This site asks a binder to cover leucines and aromatic rings while accommodating the glutamates, lysines and polar groups scattered among them. It is a mostly helical surface of a bacterial isochorismatase-like domain-containing protein, and the binder is a nanobody.

Target sequence: MDDFSKTASILIGFQNNYFLPKGILYDEVEESSKITGVGENTLYLLTFCAEQFALVINTPIHFTQNYSELKNPIGILKVIAVGAFKAGSYGAQTIKQLDLFSNIIEVVFGKRSLNAFTHIGLAENIKKHATTNIILAGTVSSICIDSTVRTAVALGSNATILSDCTPRRTPFEQAFYREKVSLLYARVCQSNTFIKYWRDHE

Starting nanobody: EVQLVESGGGVVQPGRSLRLSCAASGFPISDDWMHWVRQAPGKGLEWIGNIQTNGRTAYNPSLKSLVTISRDDSTNTLYLQMNSLRAEDTAIYYCARVDPSYNFDEYWGKGTLVTVSS

Every effect on binding described here comes from a computed assessment of a predicted structure, not from an experiment. Residues are numbered sequentially along each chain, without an antibody scheme. Each candidate is built from and compared with the baseline, the best design so far.

## Candidate 1

With F to W at position 104, in CDR3, the modelled interaction gets stronger. Both rings lie against target F19, G39, I95 and Q97, and the backbone hydrogen bond to Q97 persists. The larger indole probably fills this space better, although binder E106 loses its own bond to Q97. W104 enters the baseline.

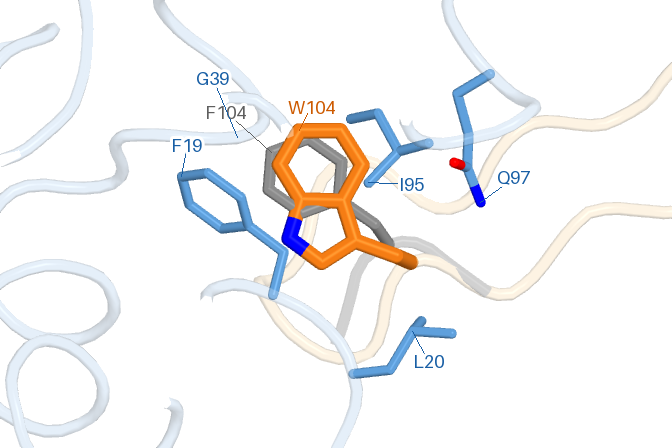
F to W at position 104, with the old side chain gray, the new one orange, and target F19, G39, I95 and Q97 blue. These views use one predicted model apiece and draw its polar contacts as dashes; some don't hold up in repeat predictions, and the text doesn't count them.

## Candidate 2

D to P at position 105 and E to A at position 106 weaken the modelled interaction. Position 105 still only grazes target Q97, while alanine gives up target K96. Lost reach or a stiffened CDR3 could be responsible, and neither mutation is kept.

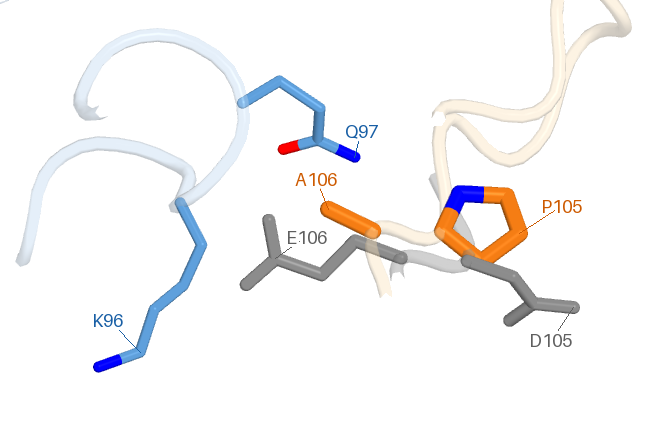
D to P at position 105 and E to A at position 106, near target K96 and Q97.

## Candidate 3

T to S at position 53 and N to D at position 103 make the modelled interaction stronger. Neither residue at 53, in CDR2, holds a steady contact. Where asparagine only brushed the surface, D103 meets target P21, hydrogen-bonds to Y26 and forms a salt bridge with K34, making it the likelier contributor. Both mutations carry forward.

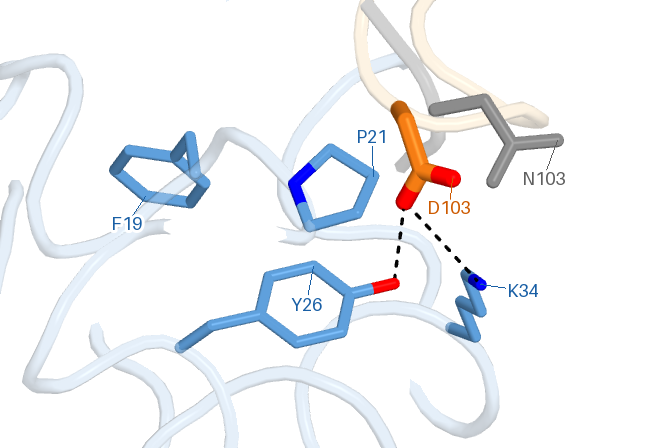
N to D at position 103, with target P21, Y26 and K34.

## Candidate 4

After P to V at position 100 and W to F at position 104, the modelled interaction is much weaker. Valine lacks proline's contacts with target E40 and L43, and the smaller ring no longer reaches G39. CDR3 seems to loosen at both places, and the baseline stays.

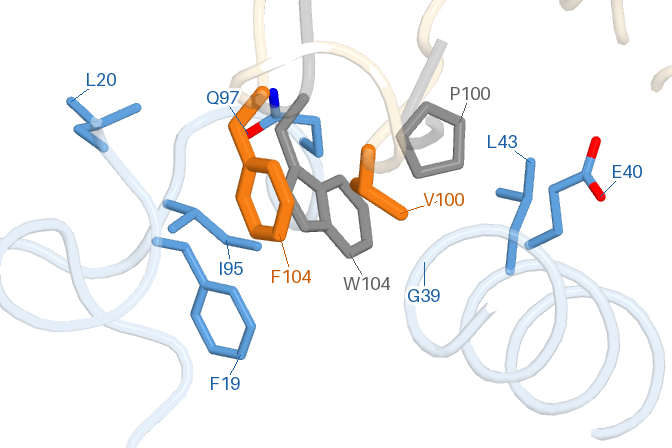
P to V at position 100 and W to F at position 104, with target G39, E40, L43 and Q97.

## Candidate 5

Q to L at position 52, in CDR2, gives a weaker modelled interaction. A faint contact with target T47 is exchanged for packing against Y44, which does not explain the decline. Glutamine is retained.

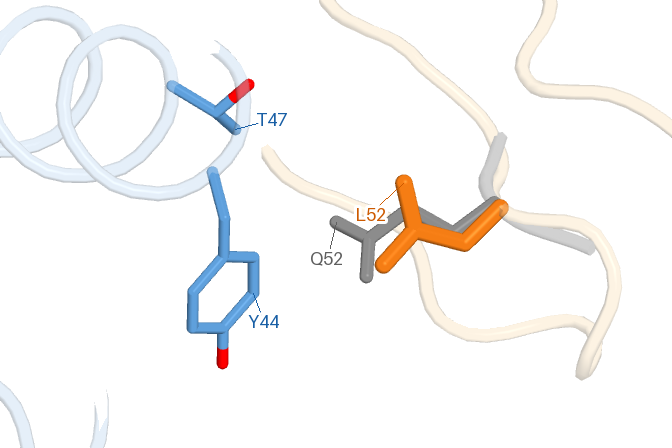
Q to L at position 52, near target Y44 and T47.

## Candidate 6

S to T at position 101 and W to P at position 104 greatly weaken the modelled interaction. T101 has no lasting contact. P104 shifts to target L20 and P21, away from the tryptophan's site, and the backbone bond to Q97 disappears, plausibly because proline has no amide hydrogen. Both are dropped.

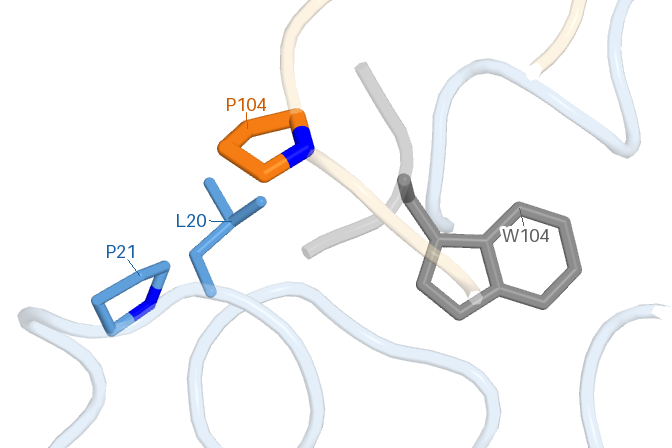
W to P at position 104 by target L20 and P21, with the old binder overlaid on the new pose.

## Candidate 7

A to E at position 58 leaves the modelled interaction far weaker. The CDR2 alanine sits against target E51, so a longer, acidic side chain may bring crowding and repulsion. The variant cannot be placed reliably, leaving its contacts unknown. Alanine stays.

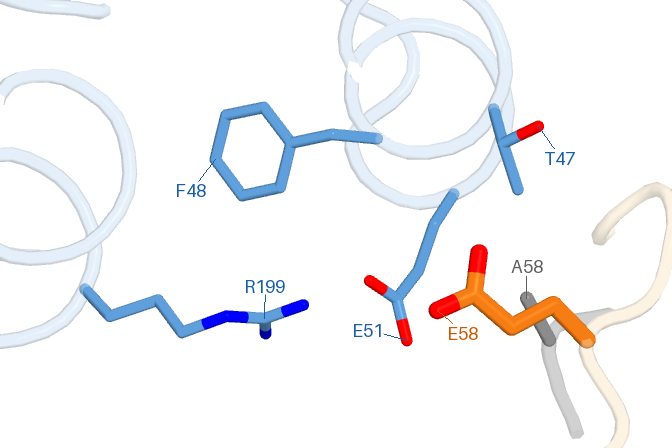
A to E at position 58, with target T47, F48, E51 and R199.

## Candidate 8

With H to Y at position 35, in CDR1, the modelled interaction weakens. Either ring rests on target L100, so the contacts offer no explanation, though tyrosine may be too bulky here. The baseline keeps histidine.

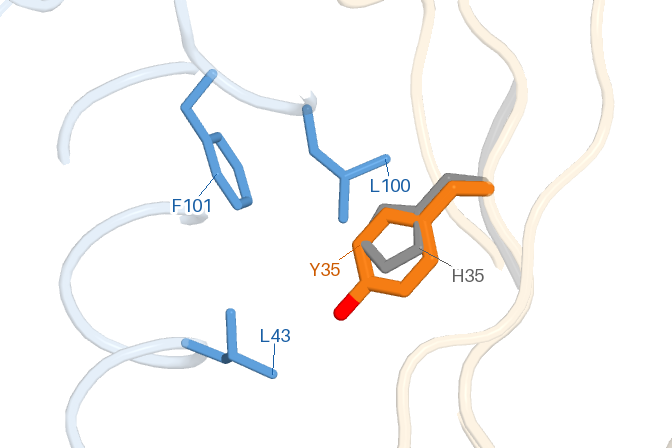
H to Y at position 35, near target L43, L100 and F101.

## Candidate 9

Combining D to N at position 103 with W to F at position 104 makes the modelled interaction much weaker. Neutral asparagine loses the links to target P21, Y26 and K34, and phenylalanine touches only Q97, without the backbone bond. The loss agrees with the earlier gains at these positions, and neither reversion is kept.

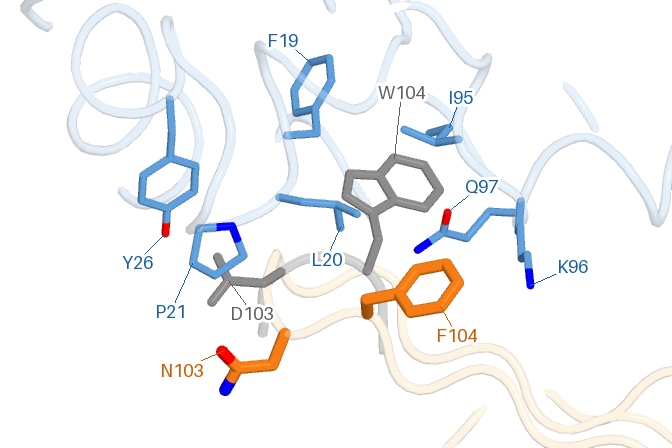
D to N at position 103 and W to F at position 104, with target P21, Y26 and Q97.

## Candidate 10

P to T at position 100 and W to V at position 104 yield a weaker modelled interaction. Threonine gains a backbone hydrogen bond with target E40. Valine preserves the bond to target Q97 but none of the indole's packing, suggesting that backbone bonds do not replace nonpolar coverage. The baseline stands.

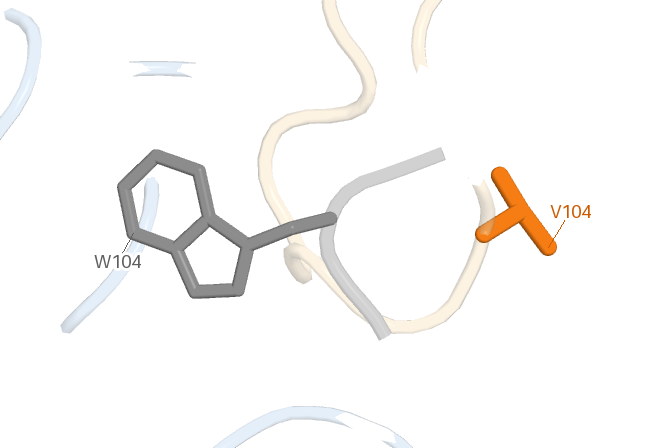
W to V at position 104, with the old binder overlaid on the new pose and no target residue near enough to draw.

## Candidate 11

On changing A to L at position 58 and S to I at position 101, the modelled interaction becomes far weaker. In the baseline, A58 meets target E51 and S101 skims K34 and E40, but the variant has no dependable placement. Added bulk at either site could be the cause, and both mutations are discarded.

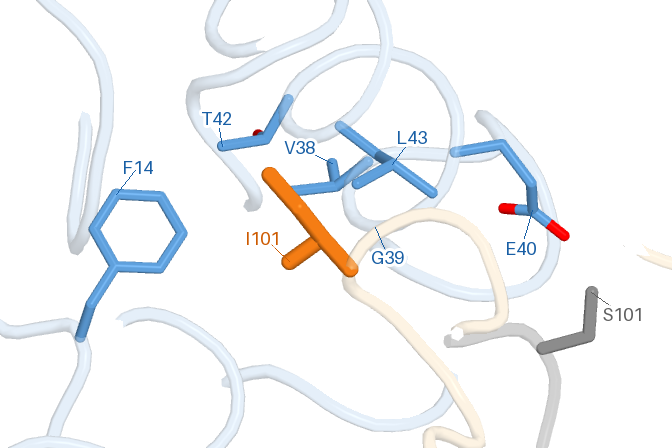
S to I at position 101 near target V38, G39 and E40, with the variant overlaid on the earlier design's pose.

## Candidate 12

W to Y at position 33 and V to Q at position 98 leave the modelled interaction essentially unchanged. The smaller CDR1 ring keeps target L43 but loses Y44 and T47, while glutamine adds a hydrogen bond to the target Q97 backbone. Binder D103 also loses its salt bridge. Gains and losses may cancel, and the baseline stays.

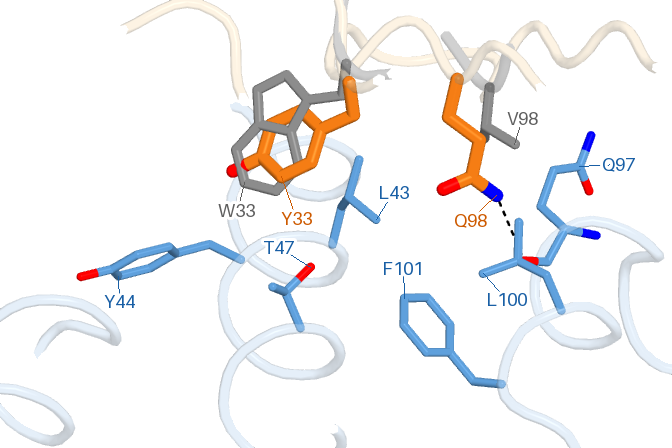
W to Y at position 33 and V to Q at position 98, with target L43, Y44, Q97 and L100.

## Candidate 13

A to Q at position 58 and P to Y at position 100 sharply weaken the modelled interaction. Glutamine reaches target T47, and binder N50 loses its hydrogen bond to that residue. Tyrosine lacks proline's contact with target G39. The larger side chains may displace their neighbours, and neither is adopted.

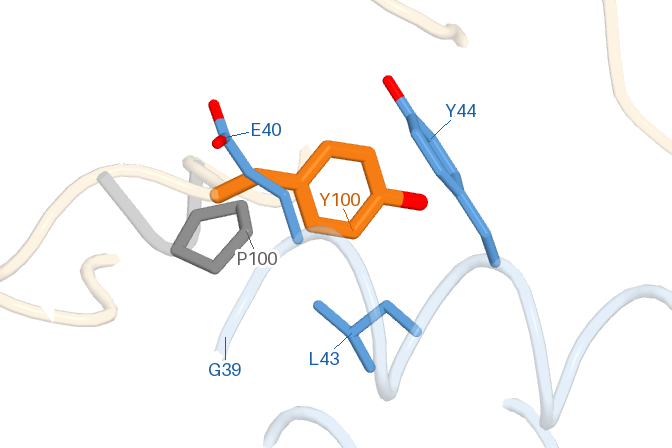
P to Y at position 100, with target G39, E40, L43 and Y44.

## Candidate 14

With D to I at position 105, the modelled interaction gets much weaker. Both residues merely graze target Q97, yet binder D103 loses its packing against Y26 and its salt bridge to K34 on the target. Aspartate may support the loop's shape indirectly, and it remains in place.

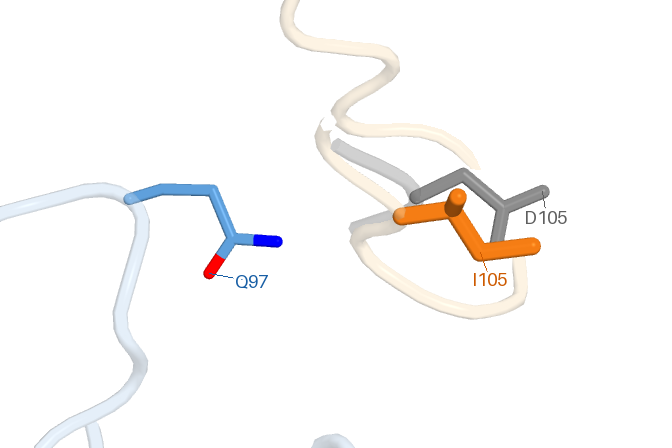
D to I at position 105, beside target Q97.

## Candidate 15

T to I at position 57 and E to L at position 106 strengthen the modelled interaction. I57 makes no steady contact. L106 extends beyond target Q97 to K96 and L100, and its backbone hydrogen-bonds to K96. Nonpolar coverage probably helps, but binder W33 and S53 also gain hydrogen bonds to target E40, so the credit cannot be divided. Both mutations join the baseline.

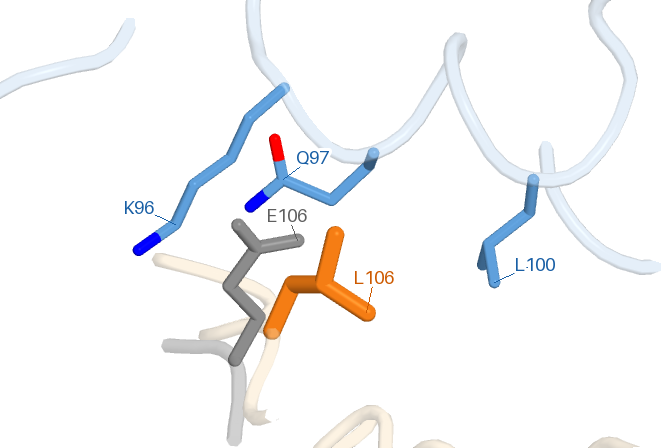
E to L at position 106, with target K96, Q97 and L100.

## Candidate 16

Following S to R at position 53 and L to N at position 106, the modelled interaction is weaker. Arginine replaces the hydrogen bond to target E40 with a salt bridge, while asparagine loses K96 and L100. The missing leucine contacts seem to outweigh the new charge pair, and neither mutation is kept.

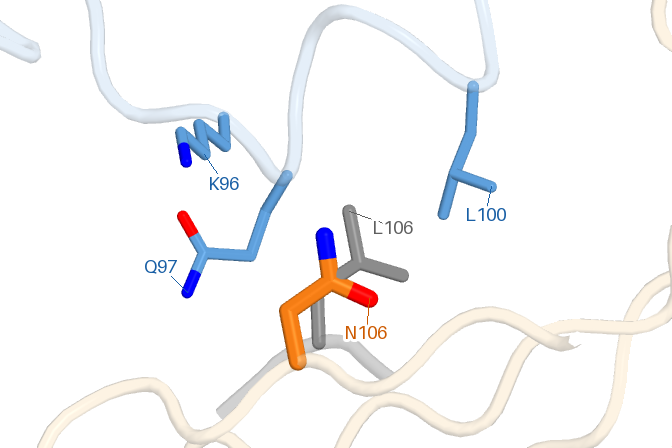
L to N at position 106, with target K96, Q97 and L100.

## Candidate 17

P to V at position 100 and W to F at position 104 keep the modelled interaction about level. Valine retains target E40, and phenylalanine holds G39, L43, I95 and Q97 while losing F14 and T42. The same pair is very costly in candidate 4, so its effect appears to depend on the surrounding sequence. The baseline stands.

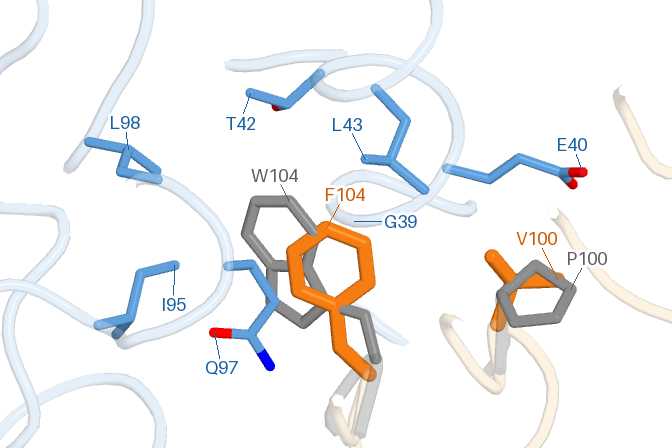
P to V at position 100 and W to F at position 104, with target E40, L43, I95 and Q97.

## The resulting design

Candidate 15 is the best overall, with a far stronger modelled interaction than the start. Its new residues are S53, I57, D103, W104 and L106.

Final nanobody: EVQLVESGGGVVQPGRSLRLSCAASGFPISDDWMHWVRQAPGKGLEWIGNIQSNGRIAYNPSLKSLVTISRDDSTNTLYLQMNSLRAEDTAIYYCARVDPSYDWDLYWGKGTLVTVSS

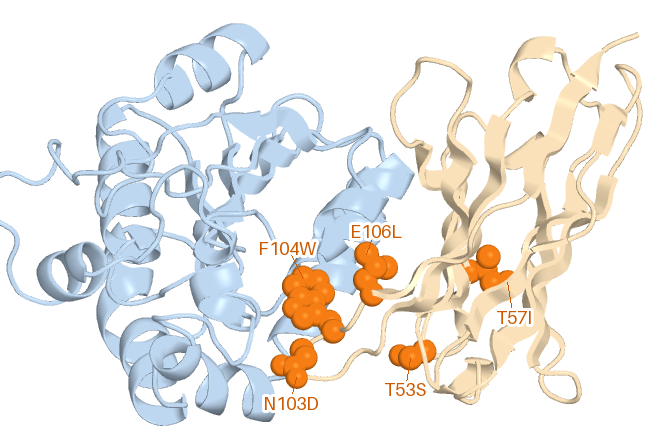
The final complex, with the target pale blue, the binder pale orange and side chains that differ from the start as orange spheres.

## What the target wants

The predictions favor a large aromatic at binder position 104, preferably tryptophan, lying against target G39, I95 and Q97 with a backbone bond to Q97. They also favor leucine at 106 and aspartate at 103, although each arrives with a second mutation and the D103 salt bridge is absent from the final model.

Around this core, binder Y102 covers target Y26 and K34, and binder H35, W47 and W108 surround target L100. Hydrogen bonds link binder W33 and S53 to target E40, binder N54 to target Y44, and binder N50 to target T47.

The predictions support keeping a small alanine at binder position 58, along with H35, Q52 and D105. They disfavor bulk or negative charge facing target E51, and the candidates with proline at 104 or 105. Even a residue with little direct contact, such as binder D105, can be costly to replace.